# Substitutions in a nanobody directed at a YkgJ family protein

The starting design is a 118-residue nanobody (VHH) modelled against a bacterial YkgJ family cysteine cluster protein. All structures and binding effects described here come from computation rather than measurement.

Target sequence: MSKAKKTAALKRLADLYRRMDEAYAAAAEPLELTCAGCADSCCETVFRHHTYVEWAGLWAGLSALPAPRQAEIREAAENWLRRHQNPPLPGVRPRVPCPLSAESPEGLRCGLYEVRPMVCRLHGVPNVLLHPRTGKSAFPGCDRAQSLAKTCEPAPLDRTPLLTELARLEMEMVGRERMGKLPRVDLTIAEMILLGQPKI

Starting design: QVQLVESGGGLVQPGGSLRLSCAASGFDIKYAYFNWYRQVPGQGLEWVTSINFLGFTRYADSVKGRFTVSRDNPKSTVSLQMNSLKPEDTGVYYCMAGTLFNRENGHWGQGTQVTVSS

The predicted pose of the binder on its target:
């Protein structure tokens, strides 16, 4: 894959991420949803991510960090994988922060916030996805969002056009022929870190 | 065709050792994770040990310190070294595998019998 083609795709990904943040804000506003004072950390949730373009974007952000910070994140990813097995063991629910978590005055925050994947961006608000192969899925929002929704009925964020554009960016970055030969991405953040740059 | 074939089972006296092998074919072991389960007579299927694609291992409390799981990616095999065997370790041992790129389609071997008896 050419360097120019990758750079162009990642610029479009950054723009798509900004539009995701706008969609999130629009869905969160009627609920007055904020994470201020929340005892939960969504970064302890095991999220899976499904595109090479998001994987590449994450590594672009990671590679720009100072080498000592990259080493700390790699060690945290190894520790995360020692606590999580595949498939998950019955009754075992590790509460280990995402390897990208960083301390801040407001608590734990993503250390690569601007390049975090779609699922991490949209988790808190109620959202829906209409997938042509798998049908409709819905997420009622995080626990706080669900409590706030009891006093109003906000329209859920529709992820479908955002996911469609994300898939288009992936296809344009990788190319149709190569996409047909690559395995599907179904990776946690820790796995993306330890596998290295996507080989596309 | 993905296949997992267990071997190395047999009859052994208490305190003895066995080494089970799981030969994998039809996929790239590099991204695979493996589990050993056992079916104990009169009980359900019991998880025994796991080894992930990086070689990180976990063990059930009942076998910790006695069993060691390992992988040999060039030979496409996973092994389970079982030491200090007890009668309660008797059962059919199954190798199970999945990959990071197809987690929902796990594969199972046919099993190998381990009998620990005087």
């Amino acid at each position: 894959m050419s360097k120019a083609k990758k750079t162009a795709a990642l610029k479009r990904l950054a723009d798509l991420y900004r539009r995701m943040d706008e969609a999130y804000a629009a869905a969160a506003e009627p609920l007055e949803l904020t994470c201020a004072g929340c005892a939960d950390s969504c970064c302890e949730t095991v999220f899976r991510h499904h595109t090479y373009v998001e994987w590449a974007g994450l590594w672009a952000g990671l590679s720009a960090l100072p080498a000592p910070r990259q080493a700390e994140i790699r060690e945290a990813a190894e520790n995360w994988l020692r606590r999580h097995q595949n498939p998950p063991l019955p009754g075992v629910r590790p509460r280990v922060p995402c390897p990208l978590s960083a301390e801040s005055p407001e608590g734990l925050r993503c250390g690569l916030y601007e390049v975090r994947p779609m699922v991490c961006r949209l988790h808190g608000v109620p959202n829906v996805l209409l997938h042509p192969r798998t049908g409709k899925s819905a997420f009622p929002g995080c626990d706080r969002a669900q409590s706030l929704a009891k006093t109003c009925e906000p329209a859920p964020l529709d992820r479908t056009p955002l996911l469609t554009e994300l898939a288009r960016l992936e296809m344009e970055m990788v190319g149709r022929e190569r996409m047909g030969k690559l395995p599907r991405v179904d990776l946690t953040i820790a796995e993306m870190i330890l596998l290295g740059q996507p080989k596309i | 065709q993905v296949q997992l074939v267990e071997s190395g089972g047999g009859l052994v006296q208490p305190g003895g050792s066995l080494r089970l092998s799981c030969a994998a074919s039809g996929f790239d072991i590099k991204y695979a994770y493996f589990n050993w389960y056992r079916q104990v007579p009169g009980q359900g299927l019991e998880w025994v040990t796991s080894i992930n694609f990086l070689g990180f291992t976990r063990y059930a409390d009942s076998v910790k310190g006695r069993f060691t799981v390992s992988r040999d990616n060039p030979k496409s095999t996973v092994s389970l070294q079982m030491n200090s065997l007890k009668p309660e370790d008797t059962g059919v041992y199954y190798c199970m595998a999945g990959t990071l790129f197809n987690r929902e389609n796990g594969h199972w071997g046919q099993g190998t019998q381990v009998t620990v008896s005087s």

Residues are numbered sequentially along each chain, not by an antibody scheme. The nanobody sits across target helices and their neighbouring loops. From CDR2, F53 and L54 meet a patch formed by target L81, L194 and L195, while F56 lies against target E78, L81 and R82, and R58 against target Q85. Binder Y33, N35, W47 and M96 receive the target loop from N86 to L89. From CDR3, L100, F101 and R103 reach a region that includes target W55, P183 and E191. In CDR1, Y31 rests on target L195, and K30 lies near the similarly charged target K199.

Each variant is made from, and compared with, the best design so far, called the parent.

## L100A

The predicted effect of L100A on binding is strongly detrimental. In the parent, this CDR3 leucine packs against target E191, whereas the variant cannot be placed on the target with confidence. Alanine retains only a methyl group, which is probably too short to cover the same surface.

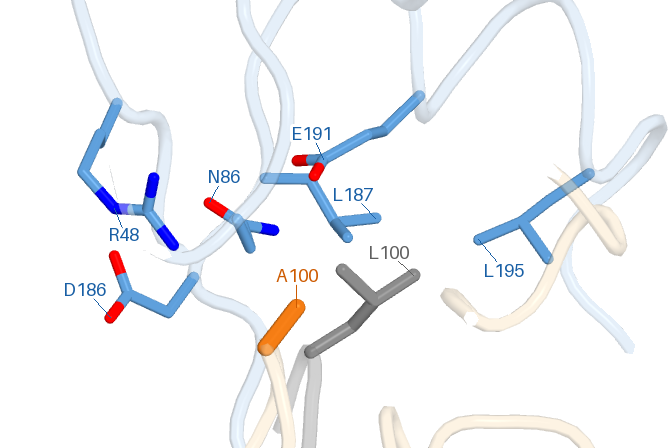
L100A, with the old side chain in gray, the new one in orange and target residues, including L187, E191 and L195, in blue. These views use one predicted model apiece and draw its polar contacts as dashes; a bond that most other predictions lack is treated as absent in the text.

## N35H

Applied to the parent, N35H is predicted to disfavor binding heavily. Binder N35, in CDR1, forms a hydrogen bond with the backbone of target N86, and no reliable arrangement emerges with histidine. Histidine can also form hydrogen bonds, but a backbone partner has little freedom to adjust, so the larger ring may not meet it at the required distance and angle.

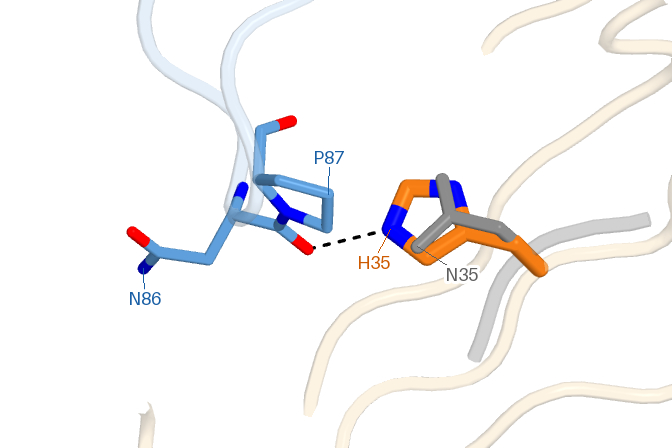
N35H beside target N86 and P87.

## F53R

Against the target, the F53R form is computed to perform far worse than the parent. The CDR2 phenylalanine lies on target L81 and L195, while the variant's position is uncertain. Leucines offer no compensation for stripping water from a charged group, which plausibly makes this patch a poor setting for arginine.

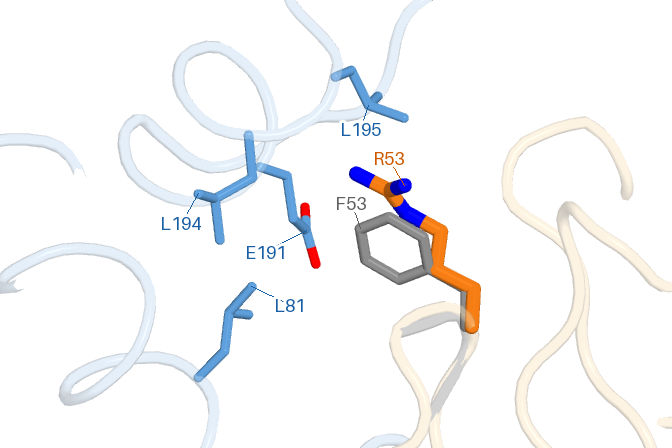
F53R, overlaid on the parent's pose, with target L81, E191, L194 and L195.

## F53Y

The F53Y variant is expected to lose a great deal of affinity. Tyrosine preserves the ring that meets target L81 and L195, yet it yields no dependable model of the complex. Since only a hydroxyl is added, the site may lack either room or a hydrogen-bonding partner at the ring's tip.

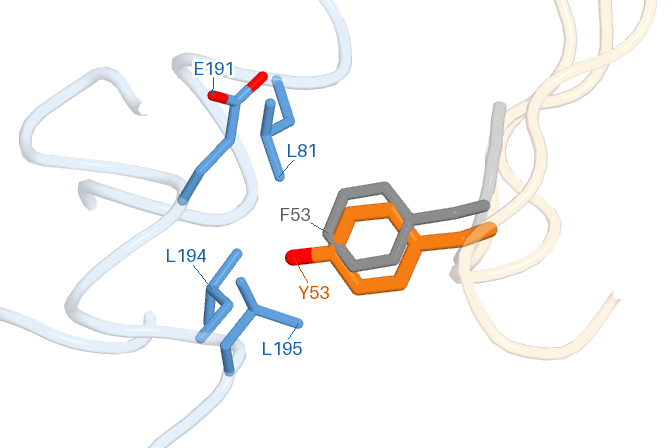
F53Y among target L81, E191, L194 and L195.

## Y33V

After Y33V, modelled binding is greatly reduced. Binder Y33, in CDR1, rests against target N86, and the valine variant has no well-defined pose. An aromatic ring offers a broad face to a loop, which a short, branched side chain is unlikely to reproduce.

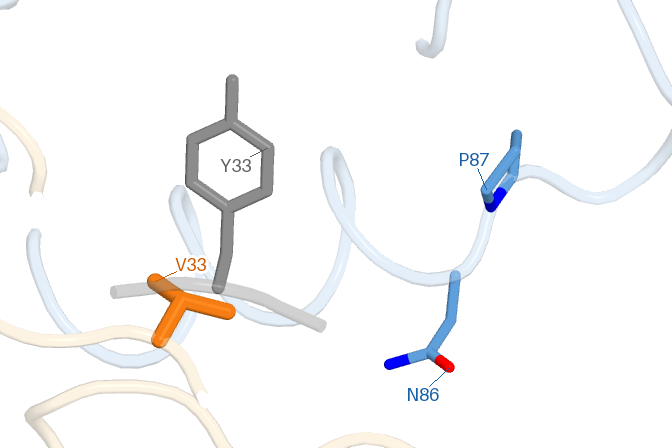
Y33V next to target N86 and P87.

## R103W

R103W makes predicted binding much weaker. This CDR3 arginine forms a salt bridge with target E191 and hydrogen bonds with target N86 and the backbone of D186. It also lies against target R48, despite their shared positive charge. The variant's contacts cannot be assigned reliably, but losing the polar network appears to cost more than any relief from repulsion.

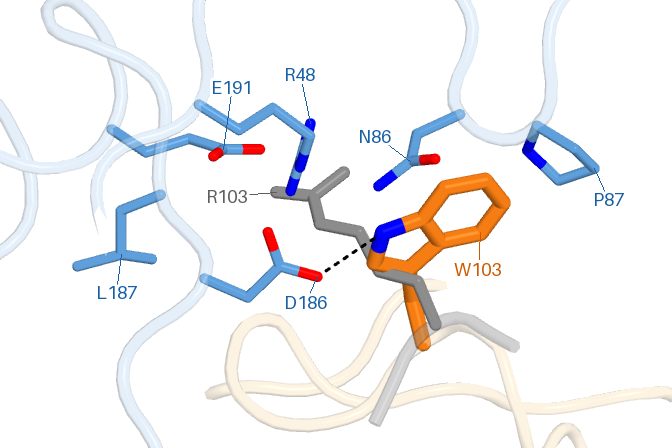
R103W with target residues including R48, N86, D186 and E191.

## F56D

The computed effect of F56D on binding is detrimental. In the parent, this CDR2 ring lies along target E78, L81 and R82, and the variant gives no trustworthy placement. Aspartate could in principle pair with target R82, but a negative charge near target E78 and the nonpolar L81 may be the greater liability.

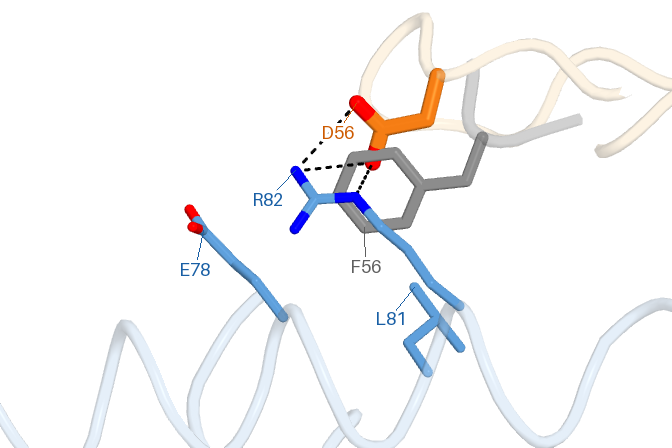
F56D beside target E78, L81 and R82.

## F101L

Introduced into the parent, F101L strongly disfavors predicted binding. Binder F101, in CDR3, contacts target W55 and P183, and with leucine the binding mode is unresolved. Tryptophan and proline both pack well with aromatic rings, so the site seems to depend on the size and flat shape of phenylalanine as well as its hydrophobicity.

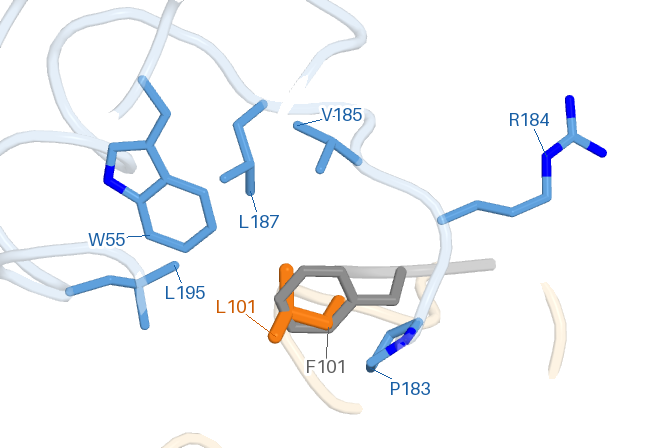
F101L with target residues including W55, P183 and L187.

## F56Y

The F56Y form is predicted to perform worse than the parent. Tyrosine keeps the ring that contacts target E78, L81 and R82, but the resulting complex is too uncertain to interpret. The added hydroxyl may be awkward to accommodate, although the contacts do not establish a cause.

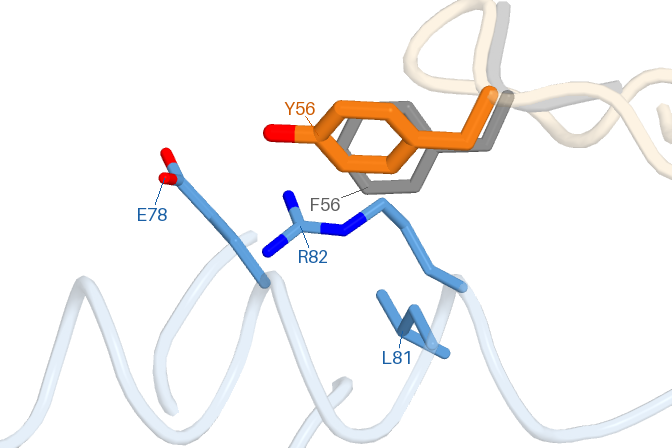
F56Y alongside target E78, L81 and R82.

## Y33D

The Y33D variant is expected to have far lower affinity than the parent. It removes the ring that supports target N86, and no credible pose results. Both a small nonpolar residue and a small acidic one fare poorly here, suggesting that the missing aromatic surface is their common problem.

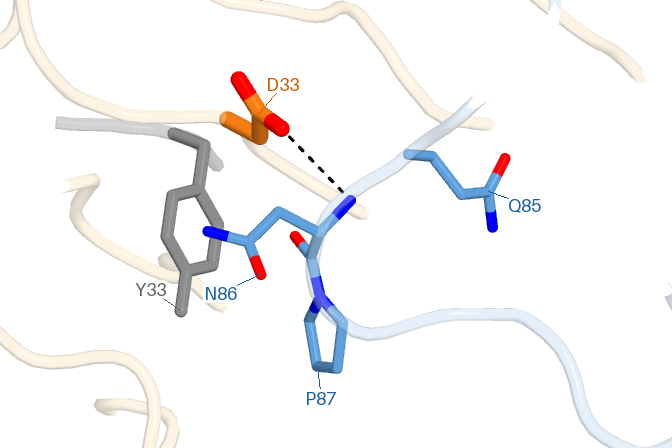
Y33D near target Q85, N86 and P87.

## Y31H

With Y31H, computed binding improves. The CDR1 tyrosine packs against target L195, whereas histidine only grazes it. Elsewhere, binder framework residue W47 gains contact with target Q85. Close packing at position 31 thus appears dispensable, and the smaller ring may let the nanobody settle more favorably against the target loop. This variant replaces the starting design as the parent.

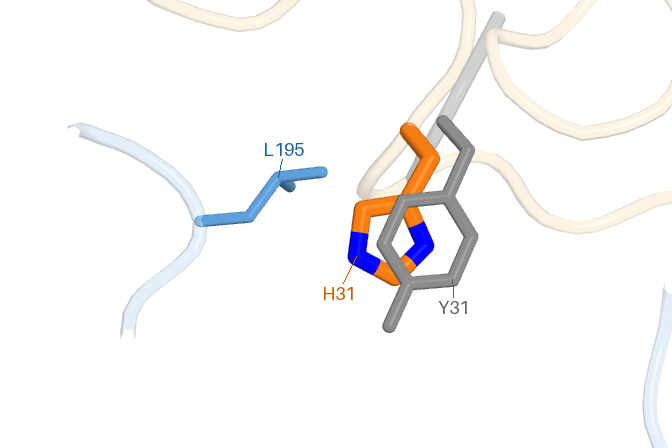
Y31H beside target L195.

## F56E

F56E makes modelled binding much weaker than that of the Y31H parent. Phenylalanine still meets target E78, L81 and R82 in that parent, while the glutamate variant cannot be positioned reliably. As with aspartate, repulsion from target E78 is a plausible cause, and the longer side chain brings no apparent benefit from target R82.

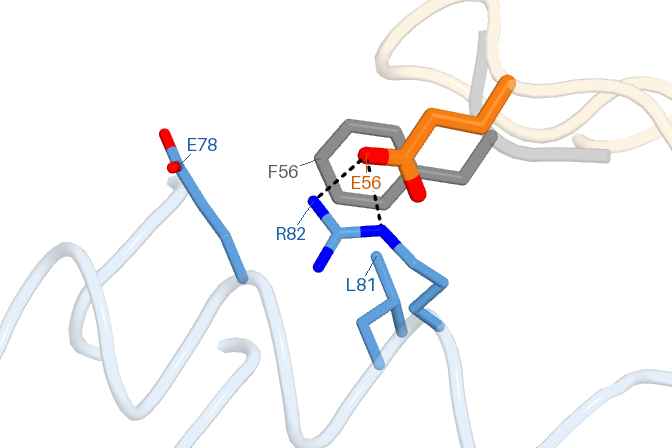
F56E with target E78, L81 and R82.

## F56W

The effect of F56W on predicted binding is severely detrimental. Tryptophan contacts target E78, L81 and R82, just as phenylalanine does, but the interface changes elsewhere. Binder N35 loses its hydrogen bond to the backbone of target N86, and binder W47 exchanges target Q85 and L89 for P87. Binder R58 gains a hydrogen bond to the backbone of target P87, and binder F101 gains contact with target R184.

The bulkier ring seems to shift the nanobody's hold on the loop, at a cost the new contacts do not repay. A substitution can therefore keep its local partners and still disturb the wider fit.

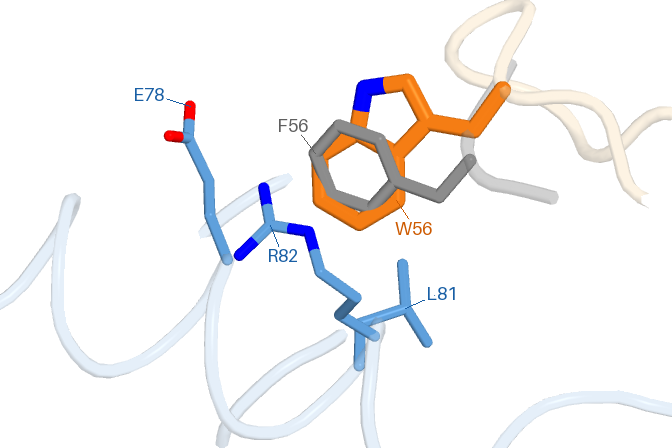
F56W alongside target E78, L81 and R82.

## F53V

Applied to the parent, F53V is computed to disfavor binding sharply. The ring that bridges target L81 and L195 is removed, and the variant's placement is unclear. Valine is nonpolar but probably too short to span these leucines. Together with the arginine and tyrosine results, this points to a need for both reach and an entirely nonpolar side chain.

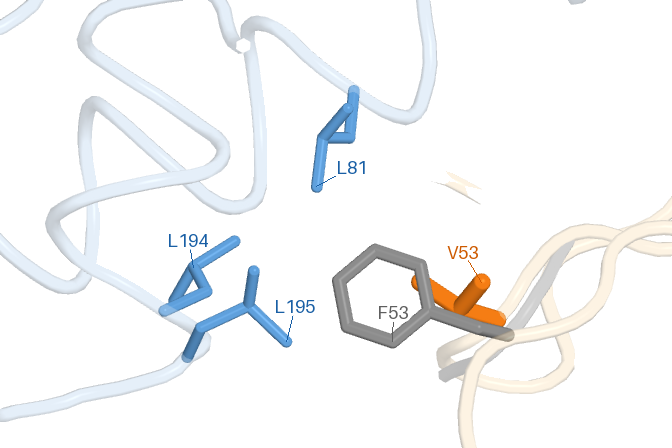
F53V among target L81, L194 and L195.

## R103F

The R103F form performs far worse than the parent in the predictions. In this parent, arginine retains its salt bridge to target E191 and its hydrogen bonds to target N86 and the D186 backbone, still close to target R48. Phenylalanine can supply neither kind of bond, which likely explains why no convincing complex is obtained.

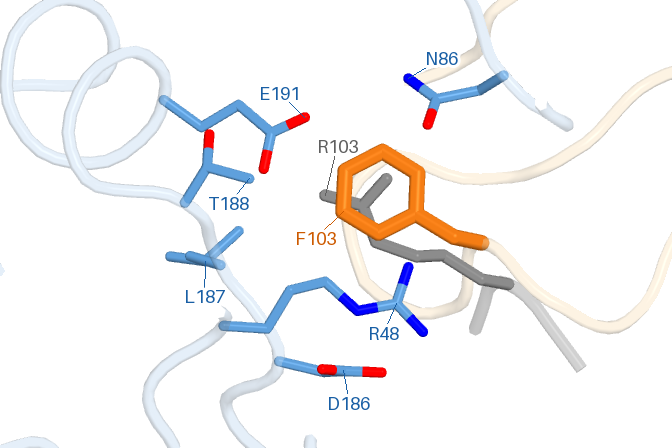
R103F, superimposed on the parent's pose, with target residues including R48, N86, D186 and E191.

## R103Y

The R103Y variant is predicted to suffer a large loss of affinity, and its orientation on the target is uncertain. Tyrosine offers a hydroxyl, but this neutral group is unlikely to replace arginine's bonds to target N86, D186 and E191. The aromatic substitutions consistently suggest that this site favors a positive charge with several hydrogen-bond donors.

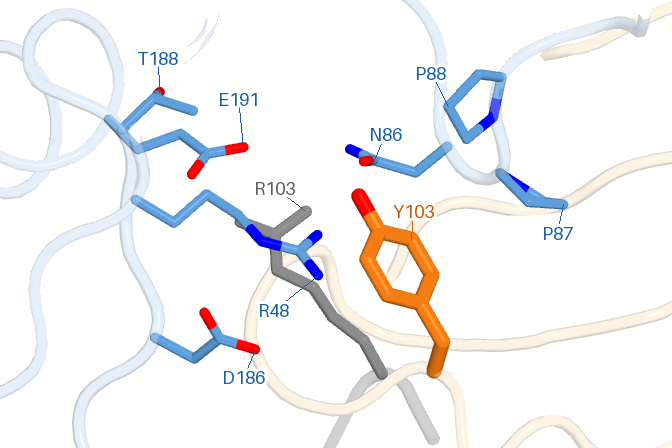
R103Y, laid onto the parent's pose, with target residues including R48, N86, D186 and E191.

## R58S

After R58S, modelled binding improves. In the Y31H parent, this CDR2 arginine forms hydrogen bonds with target Q85 and the backbone of target R83. Serine keeps only the bond to Q85, and binder S50 loses its own bond to that residue.

These losses do not explain the gain. Serine may hold target Q85 without the cost of ordering a long side chain, or removing positive charge near target R82 and R83 may help. The parent now carries Y31H and R58S.

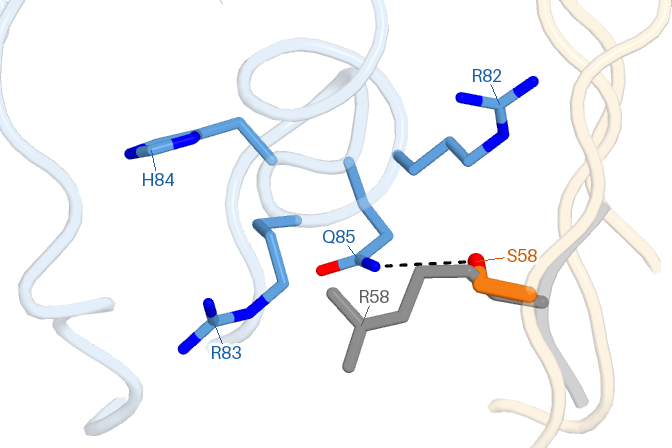
R58S beside target R82, R83, H84 and Q85.

## F56G

F56G makes predicted binding stronger. In the current parent, F56 lies against target E78 and R82, whereas glycine makes only glancing contact with R82. Meanwhile, binder N52 comes to rest on target L81, and binder F53 extends its packing to target L194.

Removing the side chain, perhaps aided by glycine's backbone freedom, may let CDR2 approach the leucine patch more closely. This reading fits the poorer results with added bulk or negative charge, although those variants came from earlier parents. F56G is retained.

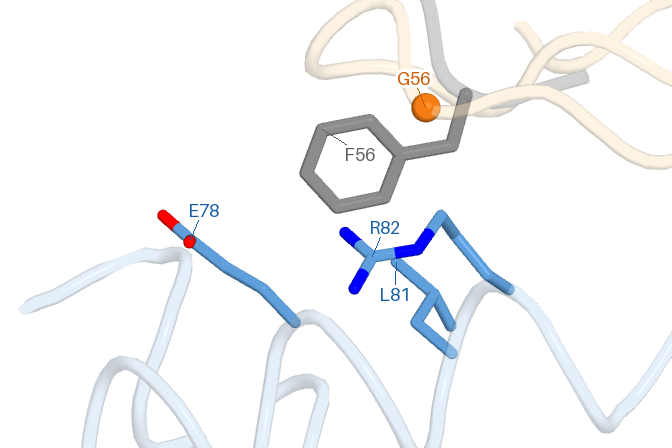
F56G with target E78, L81 and R82.

## The design with Y31H, R58S and F56G

The best design overall combines Y31H, R58S and F56G. It is predicted to bind far better than the starting design, and its interface is modelled with confidence.

Final design: QVQLVESGGGLVQPGGSLRLSCAASGFDIKHAYFNWYRQVPGQGLEWVTSINFLGGTSYADSVKGRFTVSRDNPKSTVSLQMNSLKPEDTGVYYCMAGTLFNRENGHWGQGTQVTVSS

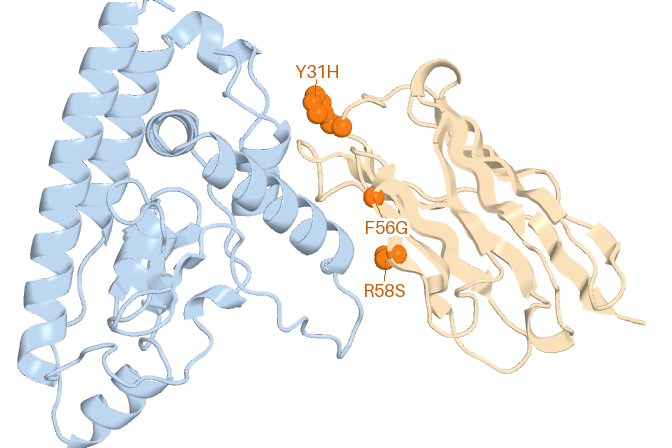
The whole final complex, with the target in pale blue, the binder in pale orange and the side chains that differ from the start as orange spheres.

## What the target wants from a binder

The predictions favor well-fitted nonpolar side chains at the main packing sites: binder F53 on target L81, L194 and L195, binder L100 on target E191 and L195, and binder F101 on target W55, P183 and L187. At target N86, they favor the broad ring of binder Y33 and the compact amide of binder N35. Arginine is preferred at binder position 103, where it pairs with target E191 and bonds to the D186 backbone. Binder W47, N52, L54 and M96 add packing, but their preferences are untested.

Around these positions, the predictions favor smaller binder residues: histidine at 31, glycine at 56, and at 58 a serine that still bonds to target Q85. Each gives up some direct contact while computed binding improves. The changes they disfavor are shortening the side chain at 33, 53, 100 or 101, adding polarity at 53, introducing histidine at 35, replacing R103 with an aromatic residue, and placing an acid or a larger ring at 56.